Client: A tyrosine on a helix, among nonpolar and charged neighbours, marks this site on an HNH domain-containing protein.

The target is: MTEQQEKQRRYALAKSGGVCEVCGQRPLCGALQGAHRIGNTKSNRAKYGDFIIDHILNIGMTCSLRCNDALDISRNEGACIALCKAIYEREALKYQTGRQ

My starting minibinder, of 94 residues, is: QEGREEERNGVRTMLSRSPGAVEFFVLATGRVARRLRRLIRRLGVDPDNLNVSVDPAARAAAGADEDDVEPFVILQVPNDPRIVRRILRFLRNA

Predicted complex (target, then binder):
Amino acid sequence: MTEQQEKQRRYALAKSGGVCEVCGQRPLCGALQGAHRIGNTKSNRAKYGDFIIDHILNIGMTCSLRCNDALDISRNEGACIALCKAIYEREALKYQTGRQ
Amino acid sequence: QEGREEERNGVRTMLSRSPGAVEFFVLATGRVARRLRRLIRRLGVDPDNLNVSVDPAARAAAGADEDDVEPFVILQVPNDPRIVRRILRFLRNA
């Protein structure tokens, strides 16, 4: 896991409040795992870019393989595009506030 | 430098750098996307590295081509200053 991926996981965990994003359960410490909304595949990285795939907004915390699979929006192109635009807007806002 | 946004002449652009590549994220028109594809081809970049995404639901609702919908453009190029600078110049003047 790269340093950037670890930072994104830490942020996603804090944002989740310790709750599975899909089912809403609050599992025991260490039970949540990072899951990709746009799946982490070679094809998706070619299409959307590494920055999008590794972005904190593309990561949600889930408690199980079933919830992990439920988070995956890869087959919904409209949802993927909307997420890419949301990531773009978030990063643009950070730049405007002087974050370096 | 993670994510940078620059808006000049109405084209909003953000980029992300890694050791091997630079990824451009551009809110553009179909015309700008076509011109950008031609430019990267002249620079020796595979034109298929430029992906133009239009929300299918928004396109269907508009009932027309991309002119009524702002496409989202994702472009991946080698981290070569000559290529990156030329693309930035194009986007600044587009």

Consultant: That tyrosine is the target's Y88. Every structure and outcome here is computed, and none has been verified by measurement.

Client: Does the binder mutant E2->L hold the target more tightly?

Consultant: Seemingly not; its predicted grip loosens. Neither version of this loop gives a reliably placed binder, so contacts cannot explain why. The starting design stays.

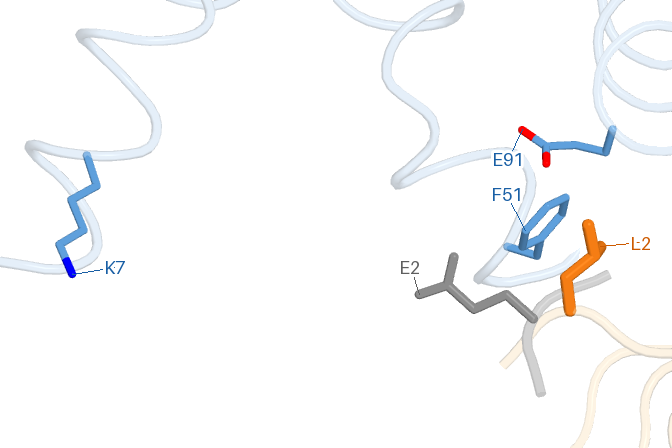
E2->L, with the old side chain gray, the new one orange, and target K7, F51 and E91 blue. Dashes in these pictures mark polar contacts in a single prediction; only those that persist from model to model count as bonds in the text.

Client: Is E2->L + S53->L expected to increase affinity?

Consultant: Yes, a large increase is expected, making this the best design so far. The binder now docks, with L2 against target F51, E91 and Y95, and L53, on strand 4, against target K47, Y48 and I81. Since E2->L alone hurts, S53->L appears decisive, probably because leucine covers a nonpolar patch that small, polar serine cannot. Both mutations carry forward.

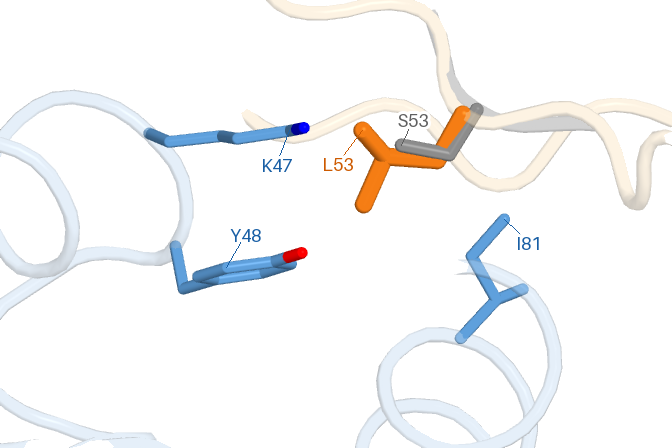
S53->L beside target K47, Y48 and I81.

Client: What is the expected outcome of adding I74->L?

Consultant: Probably much diminished binding. I74, on strand 5, rests against target Y48, and with leucine the binder has no dependable placement. The two are equal in size, so isoleucine's branching near the backbone may matter.

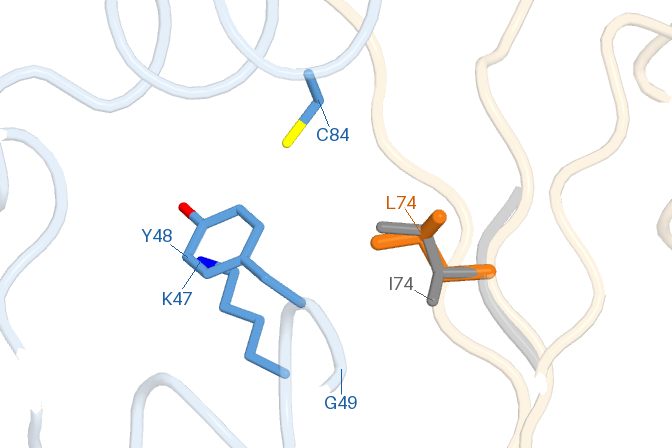
I74->L beside target K47, Y48, G49 and C84.

Client: Does N51->P improve binding, or is it a liability?

Consultant: It's predicted to be a serious liability. N51, on strand 4, hydrogen-bonds to the backbone of target A46 and touches K47. Proline cannot donate that bond and tends to distort strands, which may be why docking becomes uncertain.

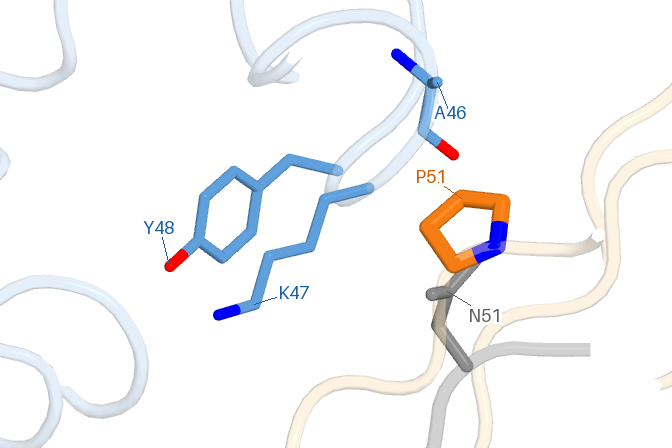
N51->P overlaid on the earlier pose, with target A46, K47 and Y48.

Client: Would E70->W + I74->M keep, gain or lose binding?

Consultant: It is expected to lose a great deal. The binder's loop residue E70 only grazes target K85, while I74 meets target Y48. The mutant has no clear docking position, and either mutation could be responsible.

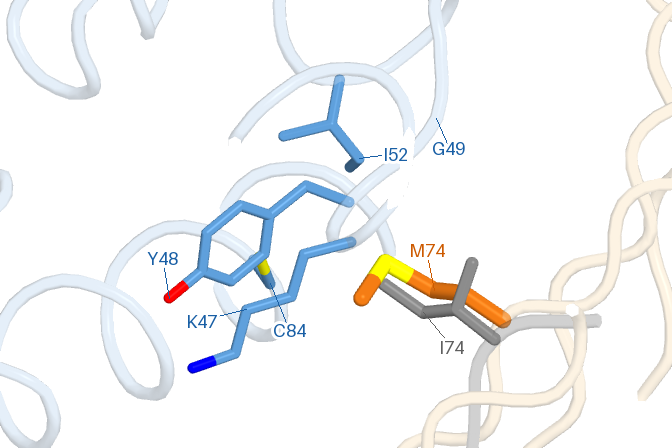
I74->M beside target K47, Y48, I52 and C84.

Client: Imagine the best design so far with only D55->T. How would affinity compare?

Consultant: Far lower, as modelled. D55 sits in a loop and just brushes target G78 and I81, yet threonine leaves the binder's placement unresolved. Such light contacts don't explain the loss.

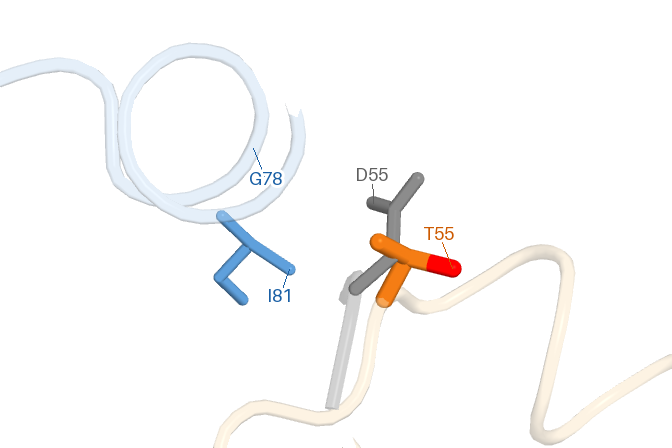
D55->T overlaid on the earlier pose, with target G78 and I81.

Client: Does the M14->Y mutant hold on more tightly?

Consultant: Seemingly not; its predicted grip loosens sharply. M14, on strand 2, lies against target F51, Y88 and E91. The mutant finds no convincing fit, perhaps because a rigid ring cannot adapt as flexible methionine does.

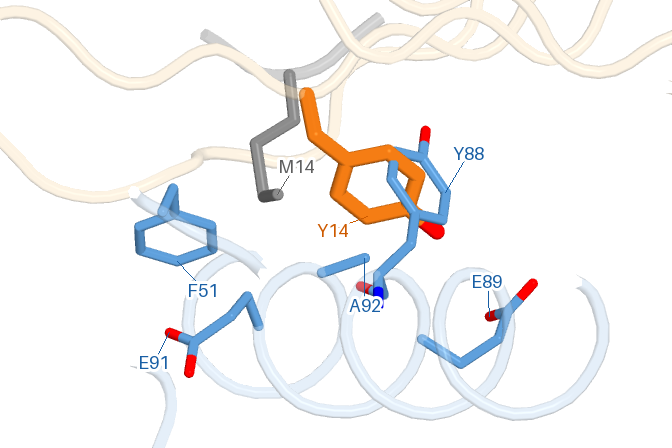
M14->Y overlaid on the earlier pose, with target F51, Y88 and E91.

Client: Is F25->V expected to increase affinity?

Consultant: No; a large decrease is expected. F25, on strand 3, spans target F51, I52 and Y88, whereas valine keeps only Y88. It seems too short to bridge this hydrophobic surface.

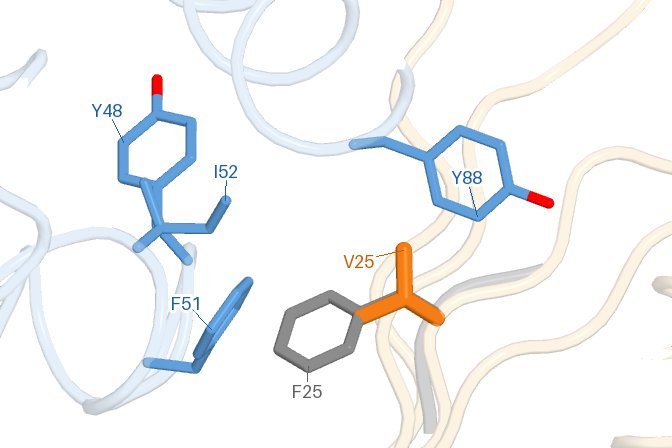
F25->V beside target Y48, F51, I52 and Y88.

Client: What outcome is expected from R12->L?

Consultant: Probably much weaker binding. R12, on strand 2, lies along target Y88 and forms a salt bridge with E89. Leucine lacks both the reach and the charge, a plausible reason why no stable placement emerges.

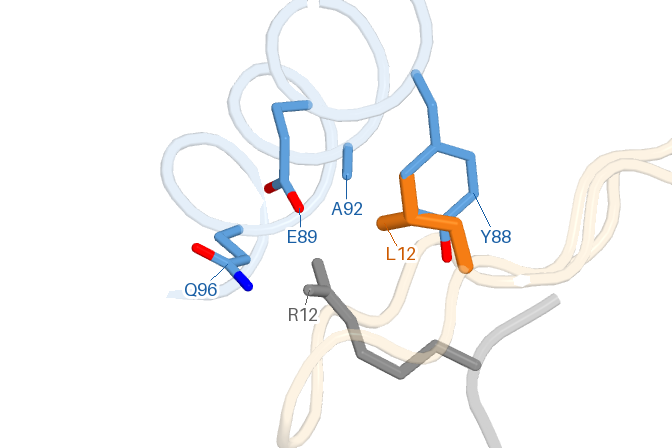
R12->L overlaid on the earlier pose, with target Y88 and E89.

Client: Does L2->E + V54->I help, or is it a liability?

Consultant: Neither; it's predicted to be about neutral, and isn't kept. Glutamate gives up L2's contacts with target F51, E91 and Y95, while binder loop position 54 skims target I81 either way. L2's packing thus looks dispensable, unless I54 compensates.

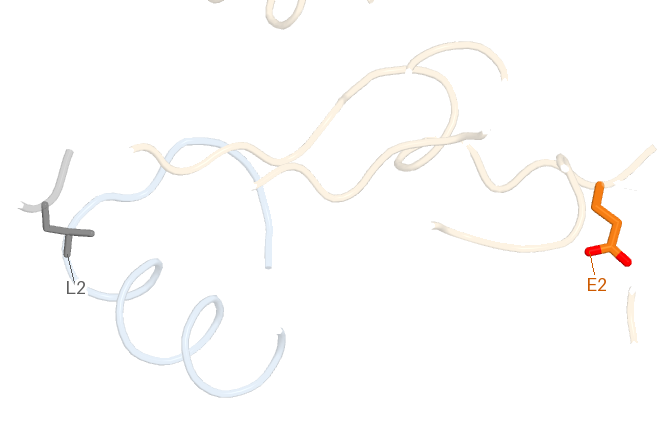
L2->E, with the old binder overlaid on the new pose and no target residue close enough to draw.

Client: Should R12->H + I74->L keep, gain or lose binding?

Consultant: A heavy loss is predicted, with no trustworthy docking. I74->L, at the contact with target Y48, is already damaging alone. Histidine probably cannot replace arginine's salt bridge to target E89, but its own cost isn't isolated.

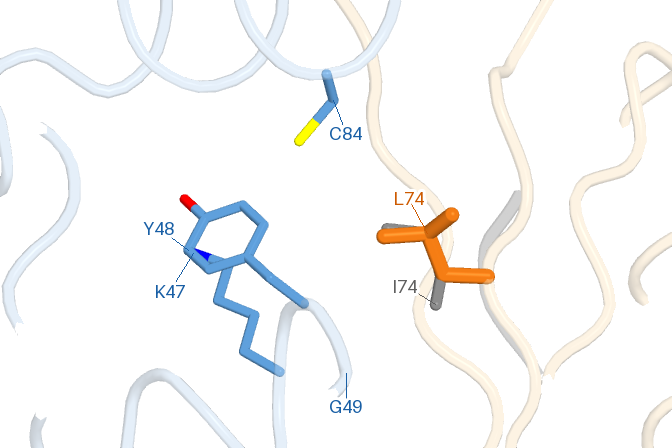
I74->L near target K47, Y48, G49 and C84.

Client: Suppose the only changes are M14->Q + L27->I. How does affinity compare?

Consultant: Predicted affinity is far lower, and the complex is poorly defined. Both original residues press on target Y88, L27 from strand 3. Glutamine adds polarity and isoleucine shifts a branch; either might spoil the packing around that ring.

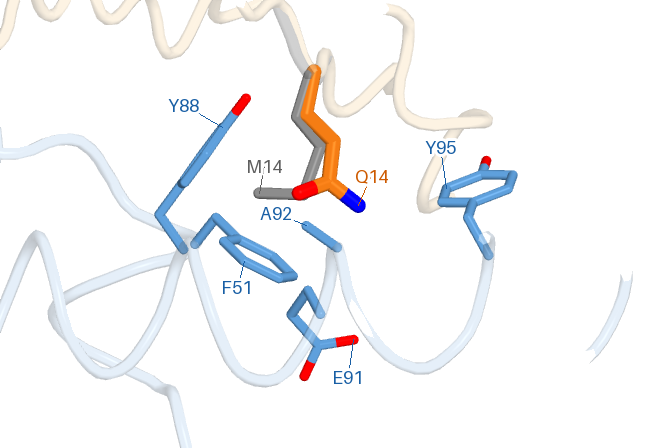
M14->Q overlaid on the earlier pose, with target F51, Y88 and E91.

Client: Does L27->V + F72->V grip more tightly?

Consultant: Seemingly not; the modelled grip is far looser. L27 meets target Y88, and F72, on strand 5, covers target C84, K85 and Y88. Shrinking both presumably removes too much nonpolar surface to position the binder, though their shares can't be separated.

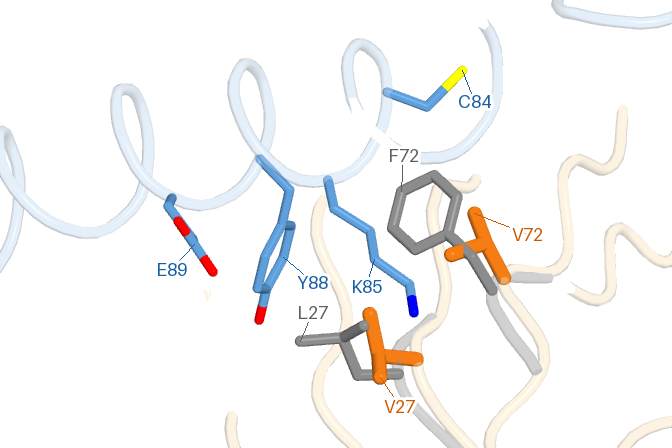
L27->V + F72->V beside target C84, K85, Y88 and E89.

Client: Is G3->A expected to raise affinity?

Consultant: No; little change is expected. In this loop, glycine grazes target Y95, while alanine rests on target F51. That small contact brings no evident benefit, so glycine stays.

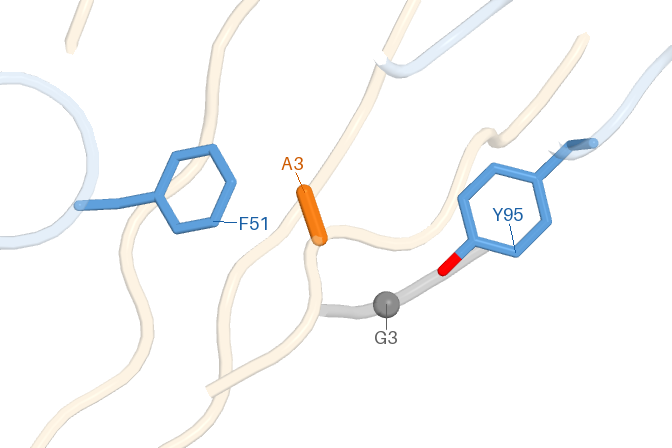
G3->A beside target F51 and Y95.

Client: What is the expected outcome of F25->M?

Consultant: Probably improved binding, and this becomes the best design so far. Methionine retains target F51, I52 and Y88, so it seems to offer the reach valine lacks with more flexibility than phenylalanine. Elsewhere, binder L2 gains a backbone hydrogen bond to target Y95, and binder E5 settles against target Y88, which may contribute.

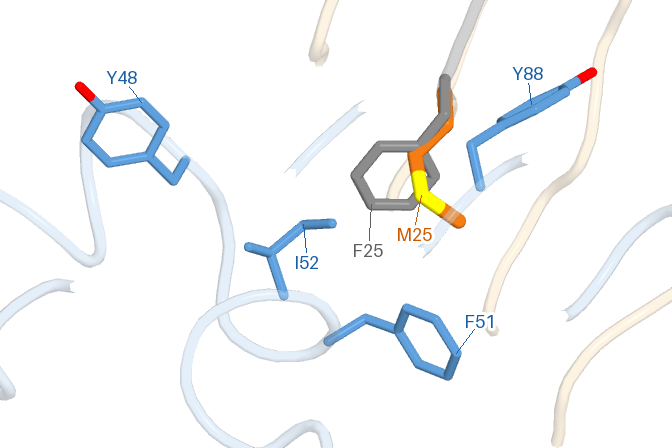
F25->M beside target Y48, F51, I52 and Y88.

Client: With M25 in place, is L27->H + D55->R an improvement or a liability?

Consultant: A major predicted liability, leaving the docking uncertain. Histidine puts a polar ring where leucine meets target Y88, and arginine reverses the loop residue's charge near target G78 and I81. Either could be at fault.

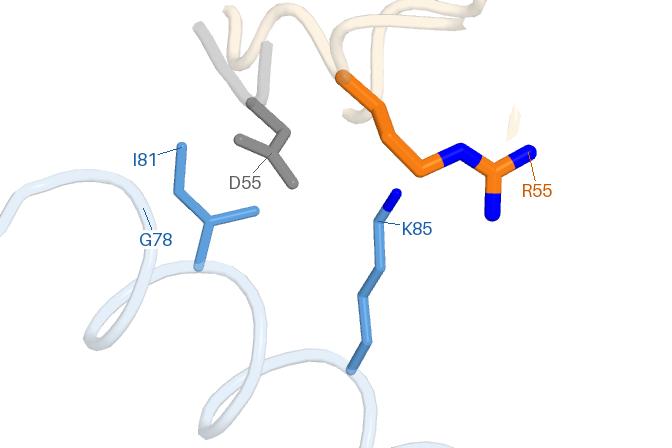
D55->R overlaid on the earlier pose, with target G78, I81 and K85.

Client: Would L27->F + P56->L keep, gain or lose binding?

Consultant: It is expected to lose heavily, with no settled fit. Phenylalanine may crowd target Y88. P56, in binder helix 2, only skims target E77 and G78, but its rigidity may shape the backbone. The two effects remain entangled.

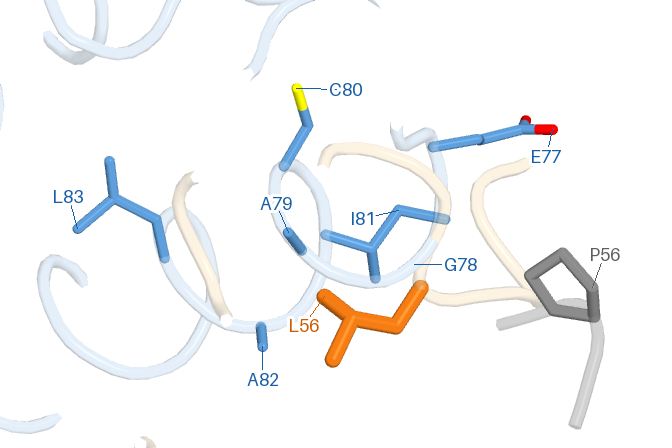
P56->L overlaid on the earlier pose, with target E77, G78 and I81.

Client: Imagine changing only D55->G. How would affinity compare?

Consultant: Much lower, by prediction, and the binder again lacks a reliable position. D55's faint contacts with target G78 and I81 don't account for that. Since threonine also fails, aspartate may support the binder's own loop or supply a useful charge.

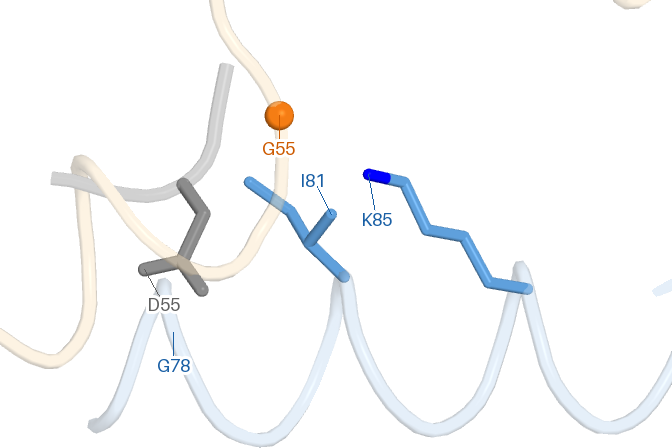
D55->G overlaid on the earlier pose, with target G78, I81 and K85.

Client: Does M14->W + D55->Q hold on more tightly?

Consultant: Seemingly not; its computed grip loosens greatly. Tryptophan keeps target Y88 and E91 and trades A92 for F51, while glutamine hydrogen-bonds to the backbone of target G78 and leans on I81. However, binder L2 loses target F51 and E91, and binder E5 loses its packing on Y88. The bulky ring may displace that loop, though neither mutation is isolated.

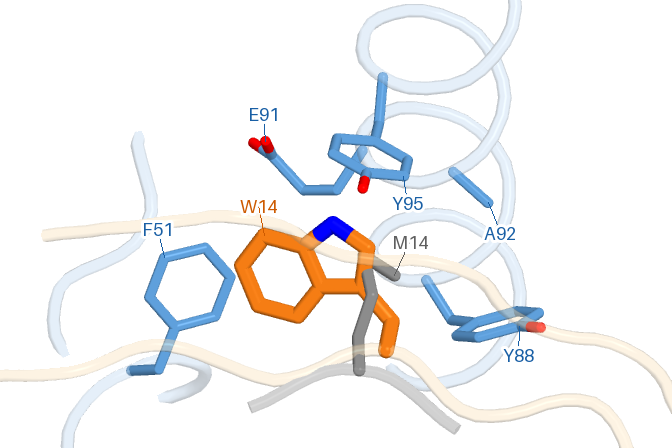
M14->W beside target F51, Y88, E91, A92 and Y95.

Client: Which design is best overall?

Consultant: The one carrying E2->L + F25->M + S53->L, which has a confidently modelled interface and is predicted to bind far better than the start.

Its sequence is: QLGREEERNGVRTMLSRSPGAVEFMVLATGRVARRLRRLIRRLGVDPDNLNVLVDPAARAAAGADEDDVEPFVILQVPNDPRIVRRILRFLRNA

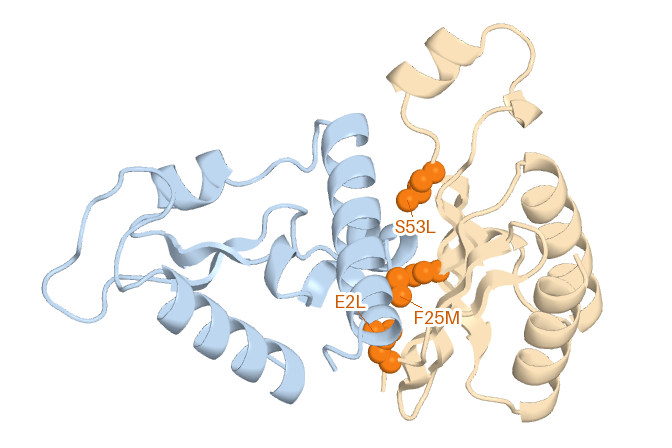
The final complex, with the target pale blue, the binder pale orange, and side chains that differ from the start as orange spheres.

Client: What does this target want from a binder?

Consultant: The predictions favor strands that lay well-fitted nonpolar side chains across its helices. Binder M14, M25, L27 and F72 surround target Y88, with R12 alongside, pairing with target E89. Position 25 does best with a long, flexible side chain that also reaches target F51 and I52. At target Y48, they favor leucine at binder position 53 and isoleucine at 74, with N51 hydrogen-bonding to the target backbone nearby.

They argue against shortening position 25 to valine, putting a ring at 14 or proline at 51, and replacing R12, I74 or even the lightly contacting D55. Extra packing from binder positions 2 and 3 appears to add little.